# Binder changes against a Finegoldia iron-sulfur cluster biosynthesis family protein

A glutamate sits between two hydrophobic residues on the first strand of the target, an iron-sulfur cluster biosynthesis family protein from Finegoldia. The binder, a 65-residue miniprotein, pairs a strand with it and also reaches neighboring helices. All complexes here are computer models, and all binding outcomes are predictions drawn from them.

Target: MIEVRLANNKDEKILKKFNLKMEEIVGNFCFIYIADLKPKGYSLITTEGTRANISDFKLEEDDSSKLFFLKSIGMNLRDFGIEEFYDNNGLVKSFFSNQGKIDFNLLFRGSCNDL

Starting binder: MGYKVKRFRRFFRGKLINLKAYIFEDGDIIISIDDDNRLYVRAKDKDEVEKSIEFALERQDELNE

Structure prediction before any mutation:
């Protein structure tokens, strides 16, 4: 059973597993990917106004799972009023033909040029 | 948008809980608690939806404890 959720102040053990500190989730979004109650990965999202950027993305899973993780992140960001989503560091560039900006419509359709 | 949203309700431990299903064009289904944007549970297809709902309800309750 796969869940994606925001990290909170009770997740110190999970953050230590990923070599993350609590201060890294203050002022940022930290998403955790969990499979069968075992943490498998995370993503750090920095925001400025209505813009968001993937500052870190670590998930040792197949492309279908990575895409699900990205969709969950995107939905959450949209619910928080984010209008523009970026991958300035190319961390998920294998899923999109355009570097830098992630098109929410393409993301939610599951249209990946490299899959 | 590349998904549809269906809202529905379940009783869980004496409370009526509002949920959402995000139904994507590629067949993915994501279950979340309405008005709680912290937790997303994957249902690989329609056959996993009820199991995923029960899991989401249990996990949300545990996270709130």
């Amino acid at each position: 059973m796969i869940e994606v959720r925001l990290a909170n102040n009770k997740d110190e053990k999970i953050l230590k597993k990923f070599n993350l500190k609590m201060e890294e989730i203050v002022g940022n979004f930290c998403f955790i990917y969990i499979a069968d109650l075992k943490p498998k990965g995370y993503s750090l999202i920095t925001t400025e106004g209505t813009r968001a950027n993937i500052s870190d993305f670590k998930l040792e899973e197949d492309d279908s799972s990575k895409l699900f993780f990205l969709k969950s992140i995107g939905m959450n960001l949209r619910d928080f009023g984010i209008e523009e989503f970026y991958d300035n560091n190319g961390l998920v560039k294998s899923f999109f033909s355009n570097q830098g900006k992630i098109d929410f419509n393409l993301l939610f359709r599951g249209s990946c040029n490299d899959l | 948008m590349g998904y549809k949203v269906k809202r529905f309700r379940r009783f869980f431990r004496g409370k009526l809980i509002n949920l959402k299903a995000y139904i994507f064009e590629d067949g993915d289904i994501i279950i979340s608690i309405d008005d709680d944007n912290r937790l997303y549970v994957r249902a690989k297809d329609k056959d996993e939806v009820e199991k995923s709902i029960e899991f989401a309800l249990e996990r949300q309750d545990e996270l709130n404890e």

Each mutant is built on and compared with the baseline, the best design so far. Changed residues are always the binder's, and the partners they contact are the target's.

## E25D

Q: Loop residue Glu25 grazes target Arg109. What does E25D do?

A: Predicted binding is about the same. The shorter Asp25 has no lasting target contact, but there was probably little to lose. Glu25 stays.

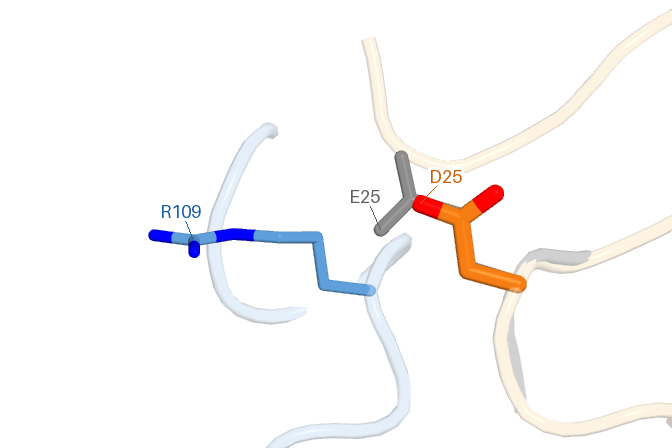
E25D near Arg109, with the old side chain gray, the new one orange and target residues blue. Only one of the repeated predictions is pictured each time, with dashes for its possible hydrogen bonds; the text follows the consensus of the predictions, so the two can differ.

## F55Y

Q: Phe55, on the binder's helix, rests against target Met1, Glu3 and Leu37. How does F55Y fare?

A: It is predicted to boost binding and enters the baseline. Tyr55 keeps those contacts and hydrogen-bonds to Glu3, so its hydroxyl likely adds a polar partner without sacrificing ring packing.

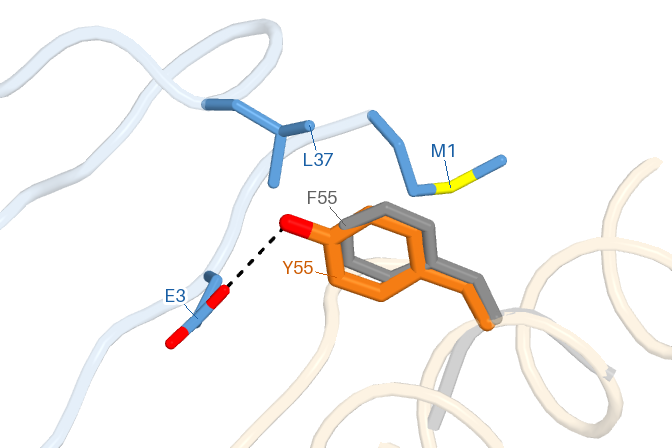
F55Y with target Met1, Glu3 and Leu37.

## Y22Q+R59I

Q: Strand residue Tyr22 touches target Met75 and hydrogen-bonds to Asp79. Helix residue Arg59 salt-bridges Glu3, touches Leu37 and lies near the like-charged Arg5. What about Y22Q+R59I?

A: The mutant is predicted to bind more weakly. Gln22 retains only Met75, and Ile59 merely leans on Glu3. Either lost bond to an acid could be responsible.

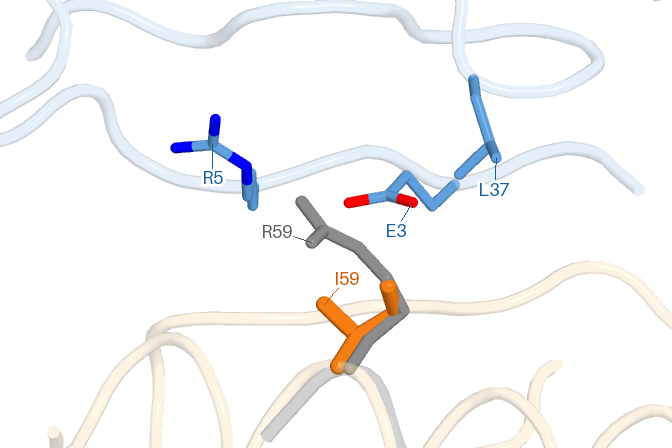
R59I with target Glu3, Arg5 and Leu37.

## G2P+D36P

Q: In the binder's loops, Gly2 brushes target Phe108 and Arg109, while Asp36 has no lasting contact. What follows from G2P+D36P?

A: Tighter binding is predicted, and both changes are kept. Pro2 nestles against Asn105, Phe108 and Arg109. Pro36 stays clear of the target, but binder Asn37 trades its bond to Asn76 for one to Asn8 and takes over backbone pairing with Leu6 from binder Arg38. Added packing or a stiffer loop may help; the two are not separated.

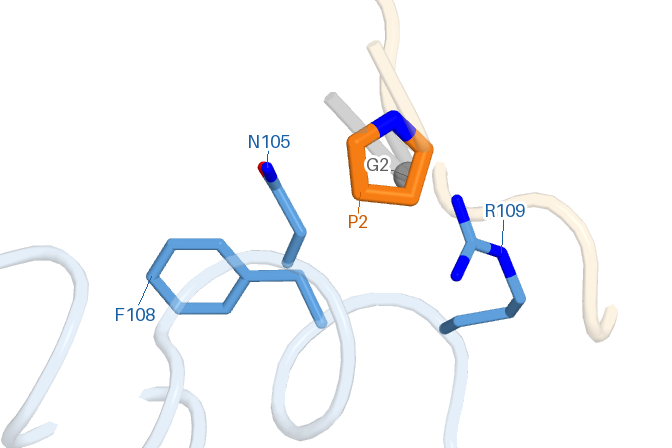
G2P with target Asn105, Phe108 and Arg109.

## R38P

Q: Loop residue Arg38 touches target Leu6 and Phe80, hydrogen-bonds to Asn76 and salt-bridges Asp79. What is the effect of R38P?

A: It is predicted to diminish binding. Pro38 only skims Arg5 and Asn76, and binder Asn37 loses its bonds to Leu6 and Asn8. Arginine's reach and charge probably anchor this loop.

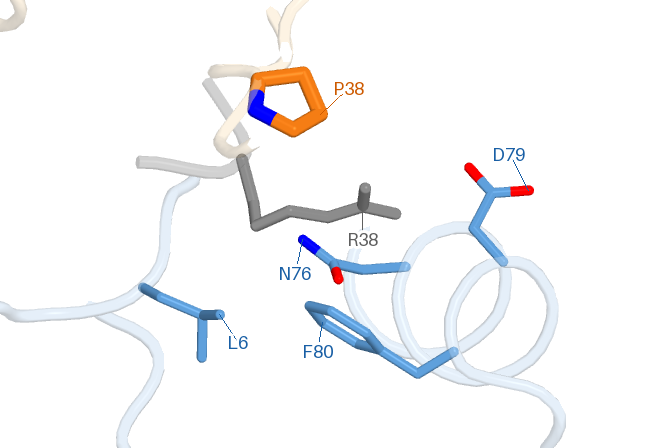
R38P with target Leu6, Asn76, Asp79 and Phe80.

## R59H

Q: Arg59 pairs with target Glu3 and lies against Leu37. What happens with R59H?

A: Predicted binding is far weaker. His59 hardly reaches either partner, and binder Asn37 loses its bonds, although binder Glu25 gains a salt bridge to Arg109. Shorter and mostly neutral, histidine seems a poor match for Glu3.

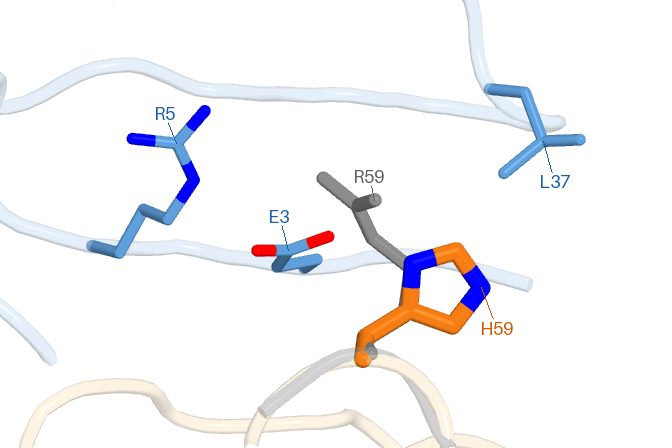
R59H with target Glu3, Arg5 and Leu37.

## R38A+L39E

Q: Arg38 engages target Leu6, Asn76, Asp79 and Phe80, and strand residue Leu39 lies across Glu3 and Arg5. How does R38A+L39E compare?

A: It is predicted to bind much more weakly. Ala38 loses touch with the target, and binder Asn37 again sheds its bonds. Glu39 keeps leucine's partners but brings an acid beside Glu3. Both changes may contribute.

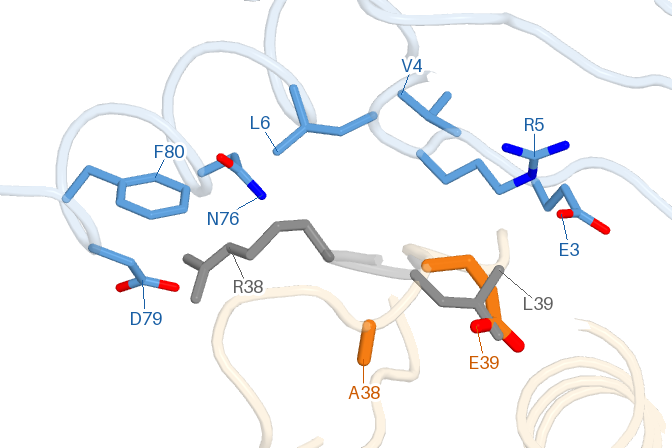
R38A+L39E with target Glu3, Arg5, Leu6, Asn76, Asp79 and Phe80.

## L39F+V41A

Q: On the pairing strand, Leu39 meets target Glu3 and Arg5, and Val41 meets Met1. What comes of L39F+V41A?

A: The pair is predicted to diminish binding. Phe39 keeps both partners, while Ala41 leaves Met1 and only brushes Ile2 and Phe68. Binder Arg38 loses a hydrogen bond to Asn76. The altered sizes may unsettle the strand.

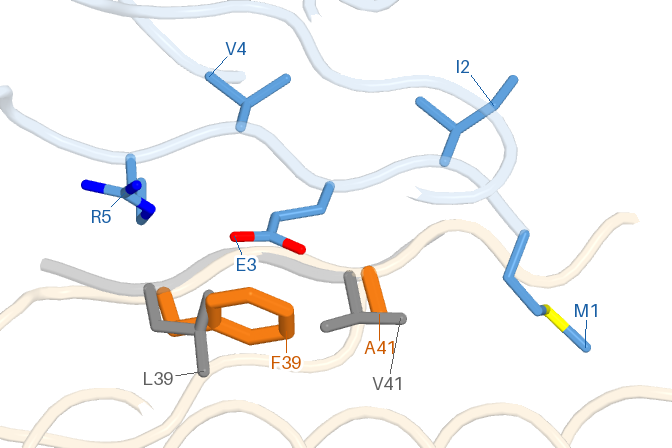
L39F+V41A with target Met1 through Arg5.

## R42L+L63E

Q: Strand residue Arg42 pairs its backbone with target Ile2 and touches Phe68, while helix residue Leu63 rests on Arg5. What does R42L+L63E do?

A: Much weaker binding is predicted. Leu42 preserves arginine's contacts, and Glu63 gives up Arg5 for a backbone hydrogen bond to Lys10. Binder Arg59 also leaves Leu37. Lost helix packing may matter, but neither change is tested alone.

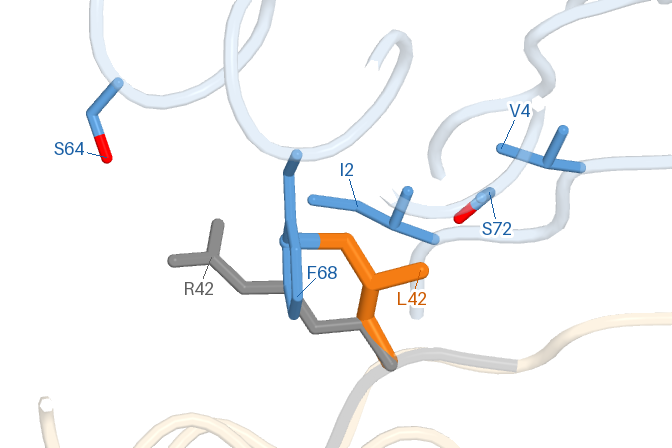
R42L with target Ile2, Val4, Ser64, Phe68 and Ser72.

## Y22S+L39F

Q: Tyr22 contacts target Met75 and Asp79, and Leu39 contacts Glu3 and Arg5. And with Y22S+L39F?

A: This mutant is predicted to bind more weakly. Ser22 keeps Met75 but, like glutamine, misses Asp79, suggesting that tyrosine's reach is useful. Phe39 holds its partners, though binder Asn37 loses its bonds. Either change could be at fault.

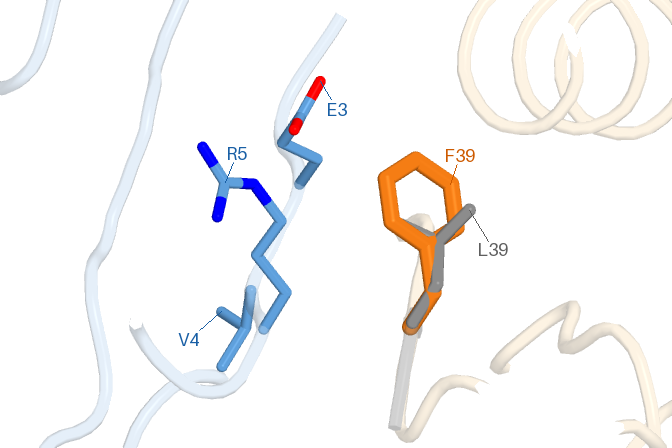
L39F with target Glu3, Val4 and Arg5.

## L39F

Q: Leu39 spans target Glu3 and Arg5. What does L39F do by itself?

A: It is predicted to diminish binding sharply. Phe39 touches only Arg5, and binder Asn37 and Arg38 lose hydrogen bonds, so the bulky ring may displace their loop. The contacts do not explain why it fares worse alone than in either pair.

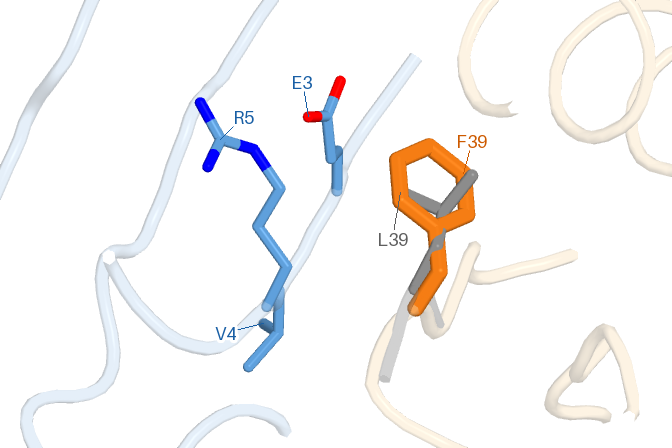
L39F alone, with target Glu3, Val4 and Arg5.

## P2D

Q: Pro2 sits against target Asn105, Phe108 and Arg109. How does P2D fare?

A: Weaker binding is predicted, even though Asp2 keeps these partners and adds a salt bridge to Arg109. The contacts offer no explanation; proline's rigidity or nonpolar ring may be worth more than an exposed charge pair.

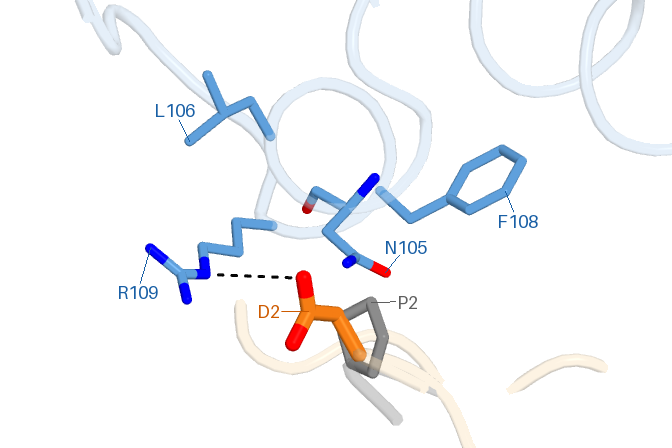
P2D with target Asn105, Leu106, Phe108 and Arg109.

## V41Y+S52V

Q: Val41 touches target Met1, which helix residue Ser52 just grazes. What about V41Y+S52V?

A: The mutant is predicted to bind far more weakly. Val52 meets Met1 and Tyr41 hydrogen-bonds to Glu3, but binder Tyr55 loses both Glu3 and Leu37. The new ring may crowd it out, though Val52 could share the blame.

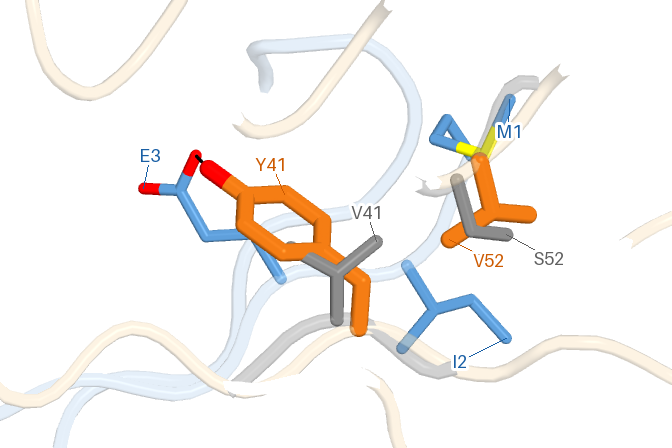
V41Y+S52V with target Met1, Ile2 and Glu3.

## P2F+V41F

Q: Pro2 contacts target Asn105, Phe108 and Arg109, and Val41 contacts Met1. What results from P2F+V41F?

A: Predicted binding drops steeply. Phe2 misses Phe108, Phe41 shifts from Met1 to Glu3, and binder Asn37 loses its bonds. One or both rings may be too large.

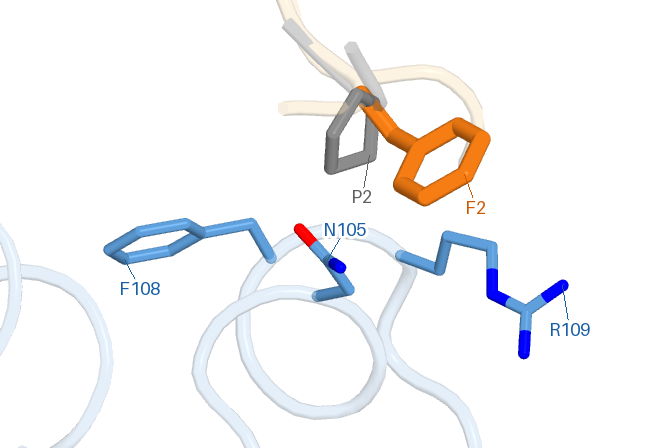
P2F with target Asn105, Phe108 and Arg109.

## L63F

Q: Leu63, near the helix's end, leans on target Arg5. What does L63F do?

A: It is predicted to diminish binding. Phe63 keeps Arg5 and gains a backbone hydrogen bond to Lys10, but binder Lys20 loses its salt bridge to Asp79 and binder Arg38 a bond to Asn76. A small shift of the binder may be the cause.

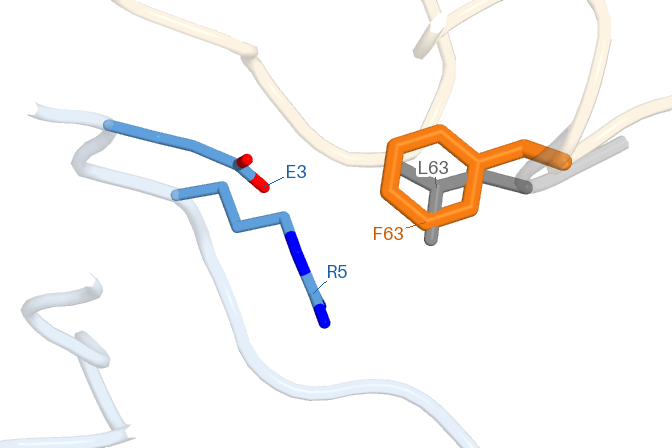
L63F with target Glu3 and Arg5.

## D28L+Y40H

Q: Strand residue Asp28 salt-bridges target Lys71. Tyr40 pairs its backbone with Val4, touches Ser72, Met75 and Asn76, and hydrogen-bonds to Asp79. How does D28L+Y40H compare?

A: It is predicted to bind more tightly, and both changes are kept. Leu28 settles against Phe68. His40 retains Val4 and Ser72, now hydrogen-bonding to the serine. Binder Phe24 and Asp26 release Lys71, and binder Val41 leaves Met1. Covering Phe68, fitting a smaller polar ring beside Ser72, or both may outweigh the losses.

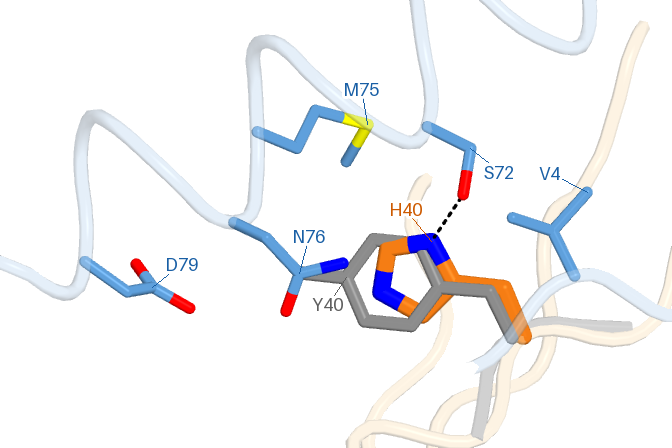
Y40H with target Val4, Ser72, Met75, Asn76 and Asp79.

## What the target wants

The best design carries G2P+D28L+D36P+Y40H+F55Y and is predicted to bind far more tightly than the starting binder.

Final binder: MPYKVKRFRRFFRGKLINLKAYIFEDGLIIISIDDPNRLHVRAKDKDEVEKSIEYALERQDELNE

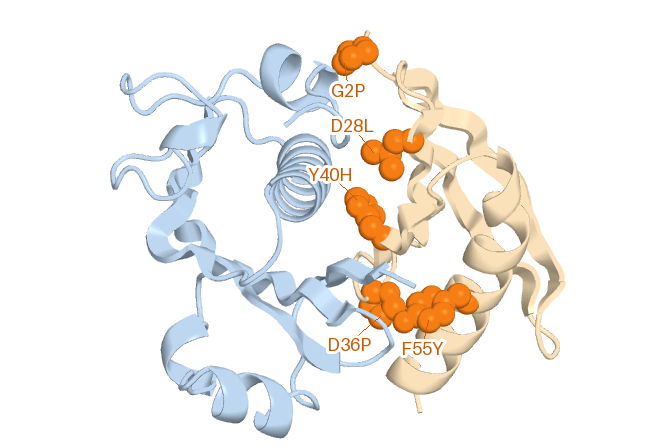
The final complex, with the target pale blue, the binder pale orange and changed side chains as orange spheres.

The predictions favor backbone pairing from binder positions 37, 40 and 42 to target Leu6, Val4 and Ile2. Around target Glu3 and Arg5, they favor a hydrogen-bonding tyrosine at binder position 55, a long, positive arginine at 59, and leucines at 39 and 63.

Along the target's helices, they favor binder Arg38 and Tyr22 reaching Asp79, with nonpolar cover for Phe68, Met75 and Phe108. Binder Pro2 with Pro36, and Leu28 with His40, are favored as pairs.

They disfavor shortening binder Arg38 or Arg59, placing phenylalanine at 39 or 63 and, less certainly, putting rings at 41. An added salt bridge or hydrogen bond does not guarantee a predicted gain, especially when established contacts give way.